# Fitting a helical minibinder to a Nudix hydrolase surface

How does a small protein complement a surface where aromatic rings lie among charges of both signs? It has to cover the rings while giving any polar group it buries a partner in place of water. That is the problem posed by this site on a Nudix hydrolase domain-containing protein from Nitrobacteraceae.

Target sequence: MSAGILAYRKGGARGLEVLLVHPGGPFWREKDDGAWSIPKGEIDANDVPENVAQREFAEELGPSASIGPLQALGEVRQRGGKRVIAFGGEGHFDPAALTSNTFDVEWPPRSGRRQSFPEVDRAEWFDIELARTKMLSAQVEFLDRLLAISAESVGK

The starting minibinder, 92 residues long: PPPPSLLAELERGLFEYSRARLLLVLRRGPEKSPEDLADALASEADDLSELYFVTALGELGPPASPEEEEARERVARDVIRAAAREAVEEYR

Co-folded model of the target and the binder:
Amino acid sequence: MSAGILAYRKGGARGLEVLLVHPGGPFWREKDDGAWSIPKGEIDANDVPENVAQREFAEELGPSASIGPLQALGEVRQRGGKRVIAFGGEGHFDPAALTSNTFDVEWPPRSGRRQSFPEVDRAEWFDIELARTKMLSAQVEFLDRLLAISAESVGK
Amino acid sequence: PPPPSLLAELERGLFEYSRARLLLVLRRGPEKSPEDLADALASEADDLSELYFVTALGELGPPASPEEEEARERVARDVIRAAAREAVEEYR
Repeated sequence: MSAGILAYRKGGARGLEVLLVHPGGPFWREKDDGAWSIPKGEIDANDVPENVAQREFAEELGPSASIGPLQALGEVRQRGGKRVIAFGGEGHFDPAALTSNTFDVEWPPRSGRRQSFPEVDRAEWFDIELARTKMLSAQVEFLDRLLAISAESVGK
Repeated sequence: PPPPSLLAELERGLFEYSRARLLLVLRRGPEKSPEDLADALASEADDLSELYFVTALGELGPPASPEEEEARERVARDVIRAAAREAVEEYR
């Protein structure tokens, strides 16, 4: 089970935007639509999901990333059975400041050549319409939940 | 319907990448409890399954039926299990 943050921001040229991350590696690098996800991390049995989500947001994006008060967006189940819990919050991050841990893998397979890839190779702010096409399909529901919370806060 | 050679290429790519990723998880295993290692392997396998579905959607289009969707899930599961067995053997 993982916990993550759907960070949003207001006032961009396209209105409400959300921050997504893209996995690094030689197989993922050419994949785009459907490959993006919220920043998230694994939850151990004794963890508080919201605390994990905040910690992983800072760890995946770096110390310059900030996130405001969180609202629960609930849980989704990905195709392979992984459960993901999300929290929405107003965030601030410059994607150009992304720094990621790397991993080494032998690629091409069985070549004897080891190459280094970032765990996260891109971060980007997407408007809601574009985010629907970029996110893993199971996570798209978090966008609708975020919008529903925003509509409630407007009143009427 | 997708040509058989395209399906074989997708499966081969998933197998080789999955084996490499799962081997990395195993090599980090001495820092983890057996339970945490099992959880890390399961989490990586799920991410690899998502990779297959994203790739299949792009290359093959949406599944034409619930039966085709189930077939894609079965292929992903079987390929990743085979990759895990190979990663374990390589790790030893």

All structures and binding effects described here are computed, not measured.

At the start, binder helix 1 lies against target F27, W28 and F103, helix 2 runs from target K82 toward W28 and K31, and helix 3 reaches target R79. Each variant is made from the best design so far and compared with it.

## R19D

There is reason to expect that R19D makes binding much weaker. Binder R19, on helix 1, has no stable target contact, yet the aspartate variant cannot be placed reliably on the target. The charge reversal may be responsible, but the contacts do not explain the result. R19 stays.

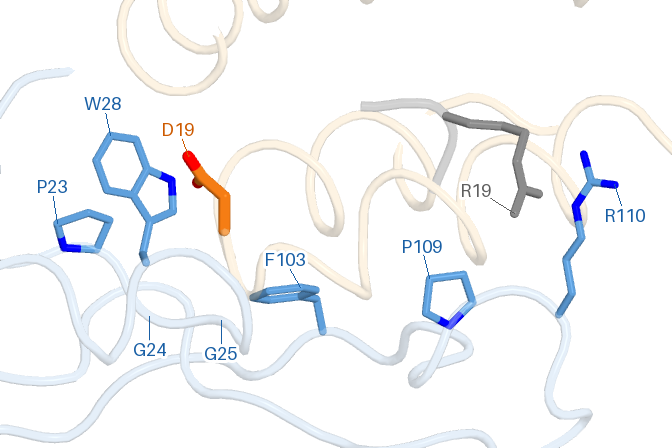
R19D laid onto the earlier design's pose, with the old side chain gray, the new one orange and target residues, including W28, F103 and P109, blue. Only one of the repeated predictions is pictured each time, with dashes for its possible hydrogen bonds; the discussion ignores those that don't recur across predictions.

## L24K

L24K is predicted to be highly favorable for binding. The helix 1 leucine rests against target F103, whereas lysine forms a salt bridge with target E119 and a hydrogen bond to the backbone of target T102. Binder R19 also gains a salt bridge to target E106. This partly polar spot may suit leucine poorly. L24K is carried forward.

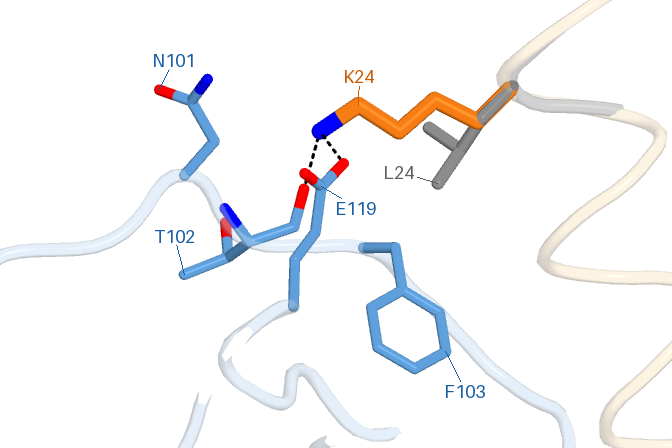
L24K near target T102, F103 and E119, with the old binder laid onto the new pose.

## L51Y

Once L51Y is made, the binder is expected to grip the target far more loosely. On helix 2, leucine nestles against target P23, W28 and A35. Tyrosine keeps these neighbors and adds target L136, but its larger, hydroxyl-bearing ring may fit this nonpolar patch badly. Leucine is retained.

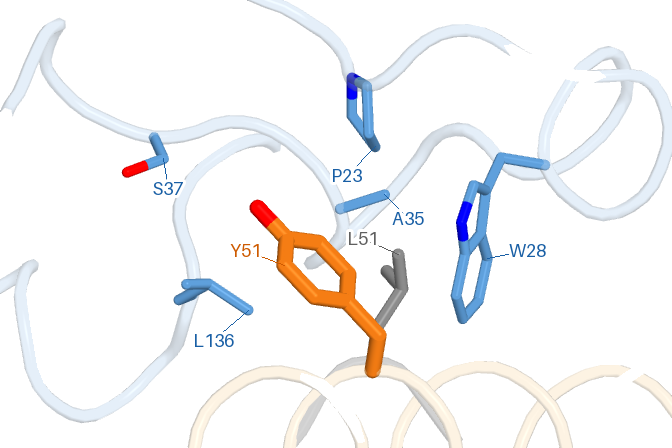
L51Y among target P23, W28, A35 and L136.

## T55R/E59D

When T55R/E59D is introduced, predicted binding is essentially unchanged. Both helix 2 positions meet target K31, and D59 preserves the glutamate's salt bridge to it. Binder R55 adds a hydrogen bond to the backbone of target F27, perhaps offset by placing positive charge beside K31. Neither replacement is kept.

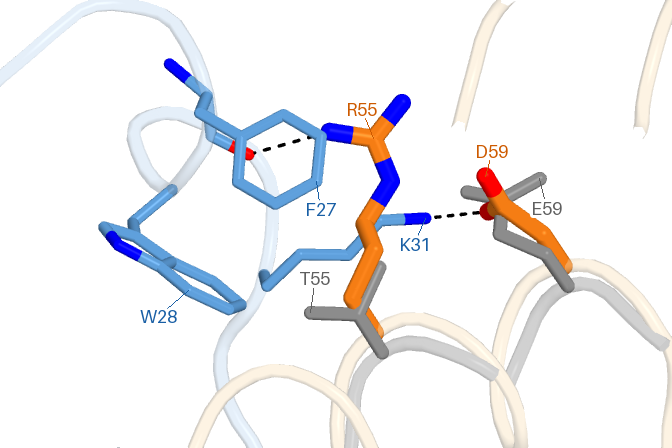
T55R/E59D beside target F27, W28 and K31.

## K24A/L41V

With K24A/L41V, the modelled association seems to improve. Alanine gives up the lysine's bonds to target T102 and E119, while binder R28 picks up a salt bridge to E119. Position 41, on helix 2, makes no lasting target contact before or after. Neither replacement can be credited alone, and both enter the best design so far.

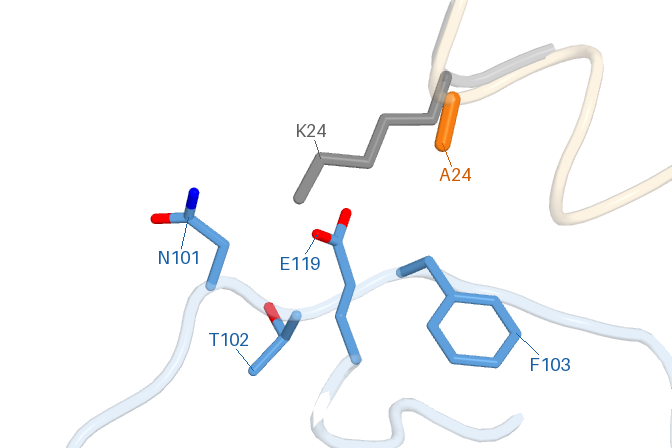
K24A near target T102, F103 and E119.

## E59D

E59D alone is expected to make binding neither stronger nor weaker. The shorter acid loses its packing against target K31 but keeps the salt bridge, suggesting that either length serves. E59 stays.

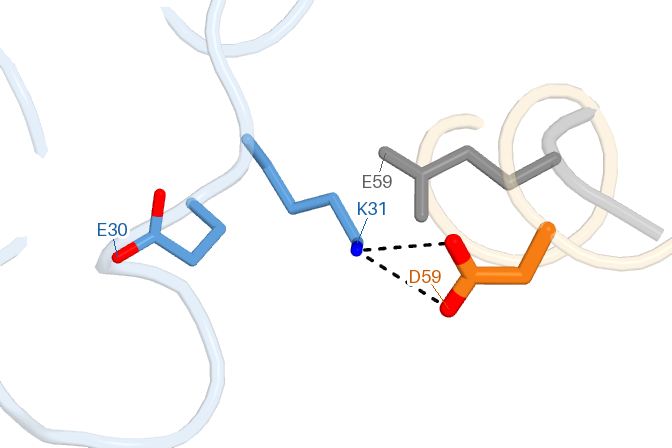
E59D beside target E30 and K31.

## D39R/E59D

D39R/E59D is computed to be neutral for binding. On helix 2, D39 only grazes target E42, whereas arginine lies against it without forming a salt bridge. Binder D59 again pairs with target K31. The variant is set aside.

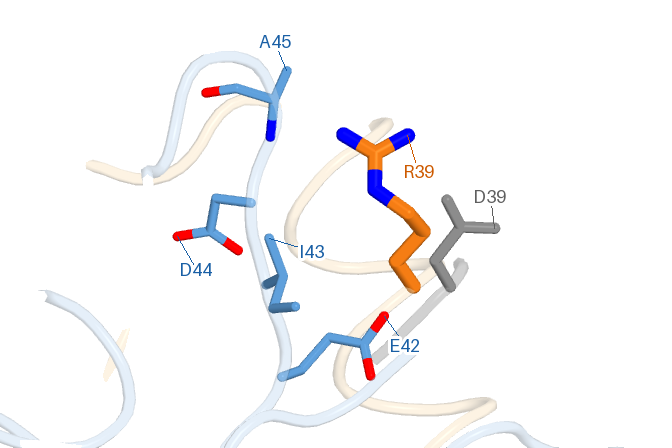
D39R near target E42 and D44.

## A20G/T55R

Once A20G/T55R is made, the predicted grip is about as tight as before. Glycine loses the helix 1 alanine's packing against target F103 and V105, while binder R55 again bonds to the backbone of target F27. The effects may be small or may cancel. Neither replacement is adopted.

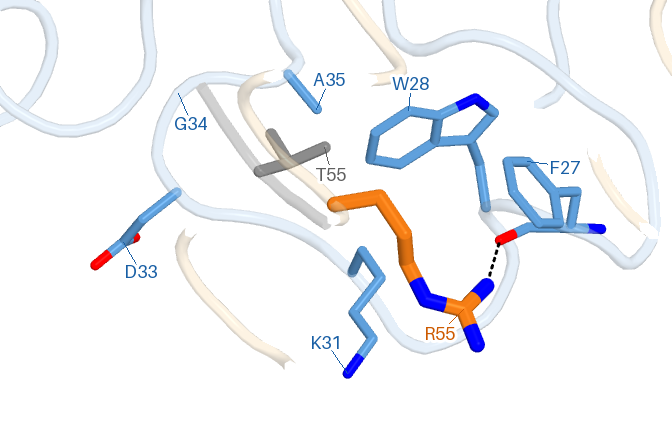
T55R near target F27, W28 and K31.

## E50P

When E50P is introduced, computed binding is greatly weakened. The helix 2 glutamate lies against target Q78, R79 and L136 and hydrogen-bonds to the R79 backbone. Proline loses both contacts with R79 and, lacking an amide hydrogen, may also disturb the helix. E50 remains.

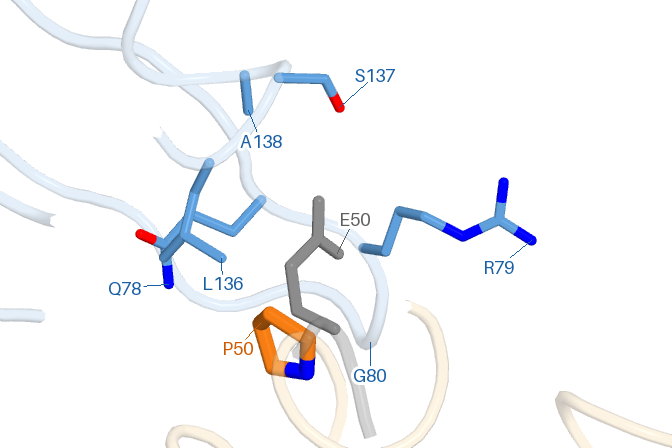
E50P beside target Q78, R79 and L136.

## L51A

With L51A, the modelled association seems to deteriorate. Alanine still touches target W28 but no longer reaches P23 or A35. Taken with the tyrosine result, this suggests that the patch suits a medium-sized nonpolar side chain. L51 is kept.

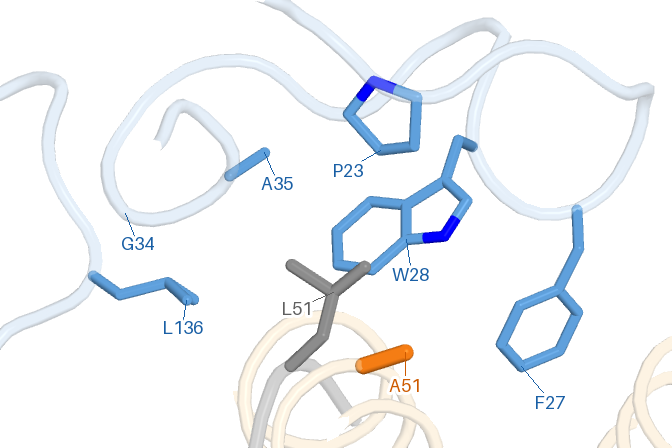
L51A among target P23, W28 and A35.

## R12K/E50I

There is reason to expect that R12K/E50I makes binding much weaker. On helix 1, lysine keeps the arginine's contact with target P109 but approaches the like charge of target R110. Isoleucine, like proline, loses the hold on target R79. That shared loss suggests a cause, although R12K may contribute. Both replacements are dropped.

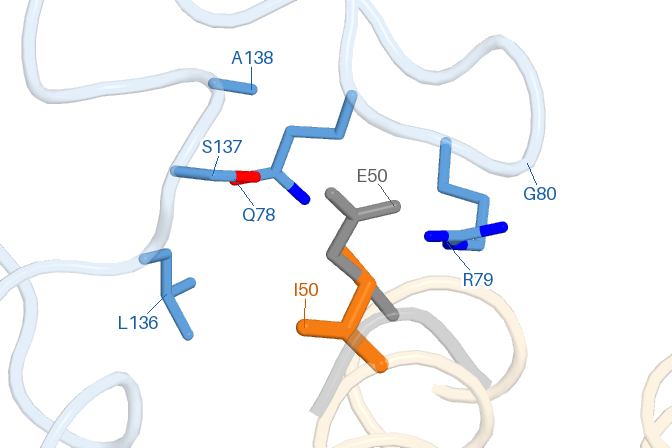
E50I beside target Q78, R79 and L136.

## T55R/E59D with A24 and V41 in place

T55R/E59D is predicted to be neutral in this background too. Binder T55 here touches only target K31, and arginine extends the contact to F27 and W28, again at the possible cost of repelling K31. Binder D59 maintains the salt bridge. The design stays as it is.

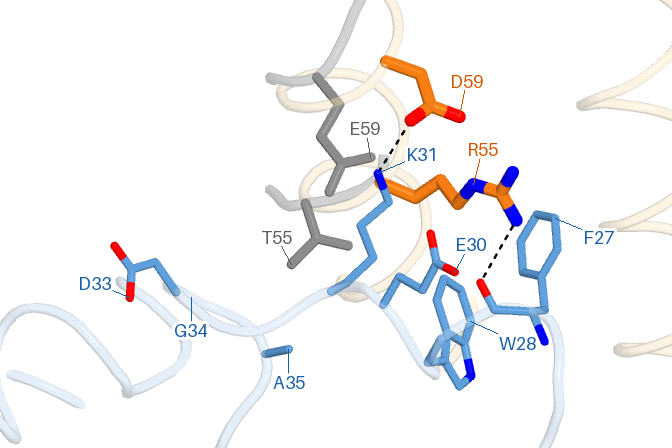
T55R/E59D near target F27, W28, E30 and K31.

## V75A

Once V75A is made, the binder is expected to hold the target about as tightly as before. Neither side chain at this helix 3 position engages the target consistently, which probably explains the tolerance. Valine stays.

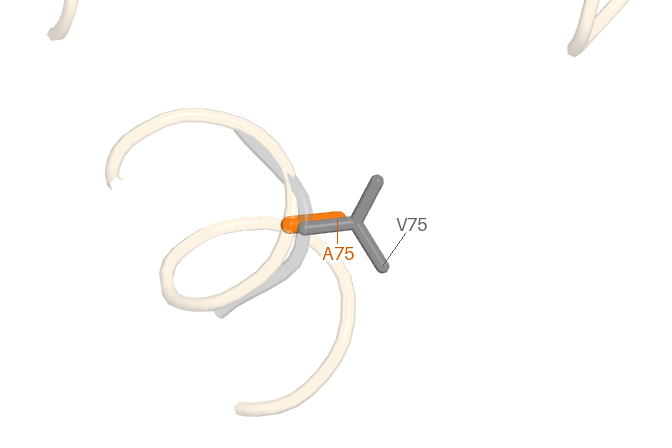
V75A, with no target residue near enough to draw.

## D47T

When D47T is introduced, predicted binding is sharply weakened. The helix 2 aspartate forms salt bridges with target K40 and K82 and a hydrogen bond with target Q78. Uncharged threonine only brushes the lysines, probably leaving their charges less well compensated. D47 is retained.

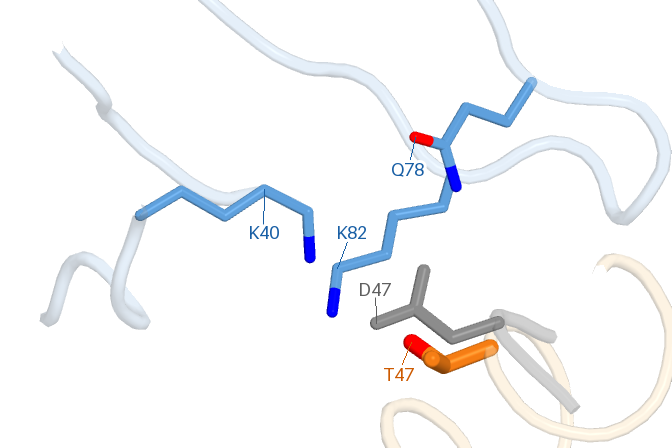
D47T among target K40, Q78 and K82.

## S43D/D47Q

With S43D/D47Q, the computed association seems to worsen. Glutamine preserves the hydrogen bond to target Q78 but neither salt bridge. One helical turn away, binder S43 hydrogen-bonds to target E42 and K82; aspartate instead bonds to the backbone of target M1 and brings negative charge close to E42. Either replacement could be costly, and neither is kept.

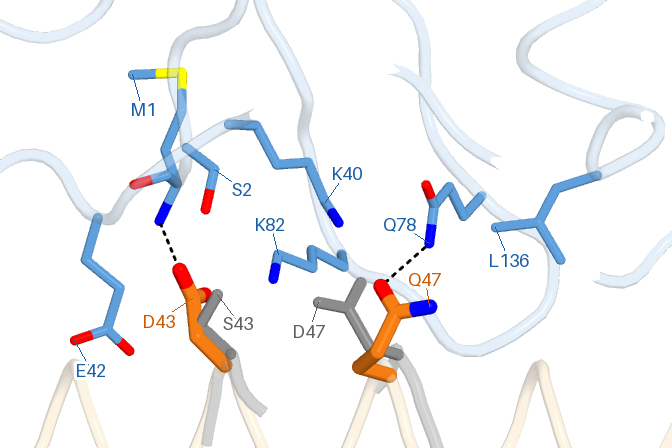
S43D/D47Q near target M1, K40, E42, Q78 and K82.

## A24G/A56I

A24G/A56I is expected to make binding neither stronger nor weaker. Glycine loses the alanine's faint contact with target F103 and E119, and binder R21 loses its salt bridge to E119. On helix 2, isoleucine reaches target F27, W28 and K31, which A56 does not. Gain and loss may balance, and the pair is set aside.

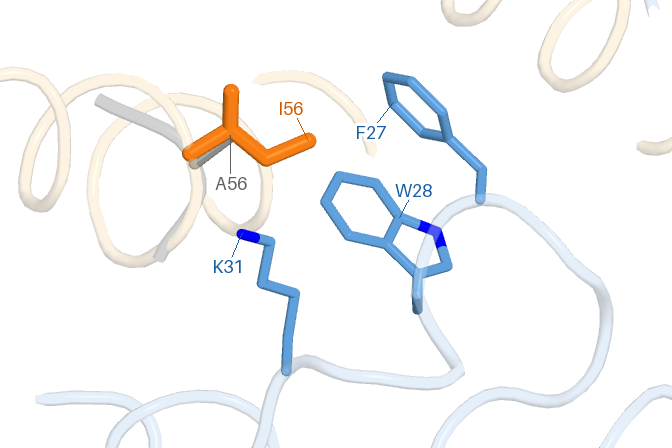
A56I beside target F27, W28 and K31.

## G13L/S43D

G13L/S43D is predicted to be unfavorable for binding. On helix 1, leucine settles against target F27, W107 and P109, which glycine scarcely reaches. Binder D43 forms a salt bridge with target K82 this time, but again lacks the serine's hydrogen bond to target E42. That loss may matter, though S43D is never tested alone. Both replacements are dropped.

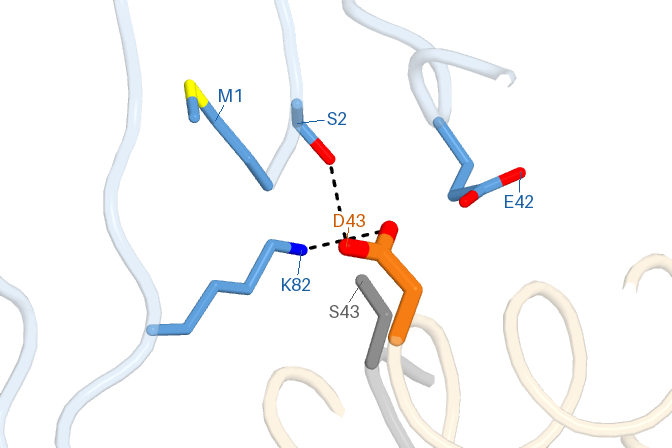
S43D near target S2, E42 and K82.

## F53V

Once F53V is made, the modelled grip is about as tight as that of the best design so far. The helix 2 phenylalanine leans on target R79, and valine loses this contact, suggesting that the ring contributes little. The replacement is not adopted.

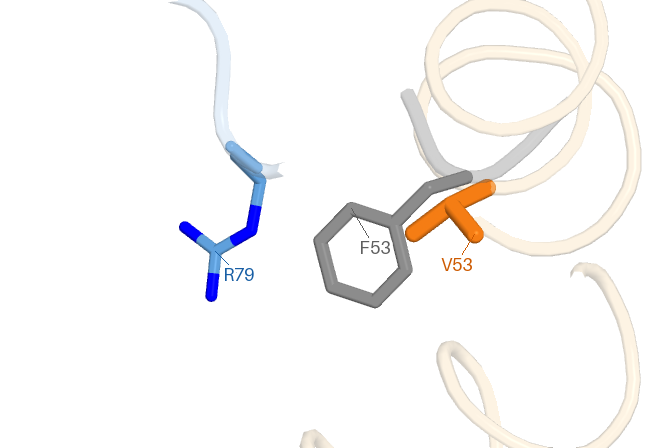
F53V beside target R79.

## The resulting design

The best design overall: PPPPSLLAELERGLFEYSRARLLAVLRRGPEKSPEDLADAVASEADDLSELYFVTALGELGPPASPEEEEARERVARDVIRAAAREAVEEYR

It differs from the start by L24A/L41V, has a confidently modelled interface and is predicted to bind far better.

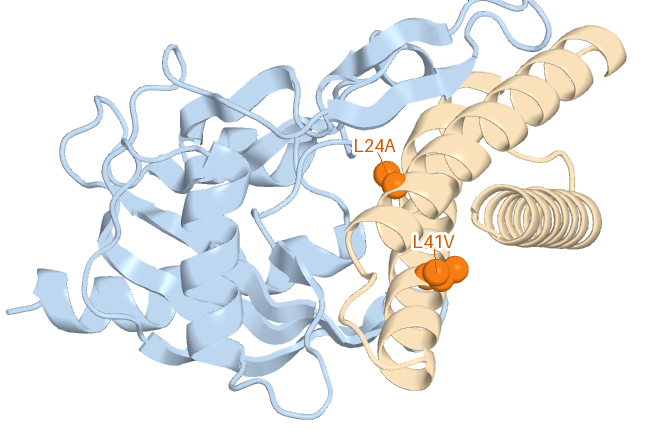
The final complex, with the target pale blue, the binder pale orange and the L24A/L41V side chains as orange spheres.

## What this target wants from a binder

The predictions favor a helix 2 that combines acids with well-fitted nonpolar packing. Binder D47 pairs with target K40 and K82, binder E50 bonds to the backbone of target R79, and binder L51 fits against target P23, W28 and A35. A small, neutral hydrogen-bonding side chain appears preferable at binder position 43, next to target E42.

On helix 1, aromatic Y17 covers target F27, W28 and F103, while binder R21 and R28 pair with target E119, although no variant replaces these three. At binder position 24, the predictions favor lysine over leucine, and alanine together with V41 over both, so shedding the leucine may matter more than adding a charge.

The predictions argue against removing the acids at binder positions 47 and 50, putting tyrosine or alanine at 51, or reversing the charge at 19. Binder positions 39, 53, 55, 56, 59 and 75 tolerate the replacements tried, but even the variants that add contacts there bring no predicted gain.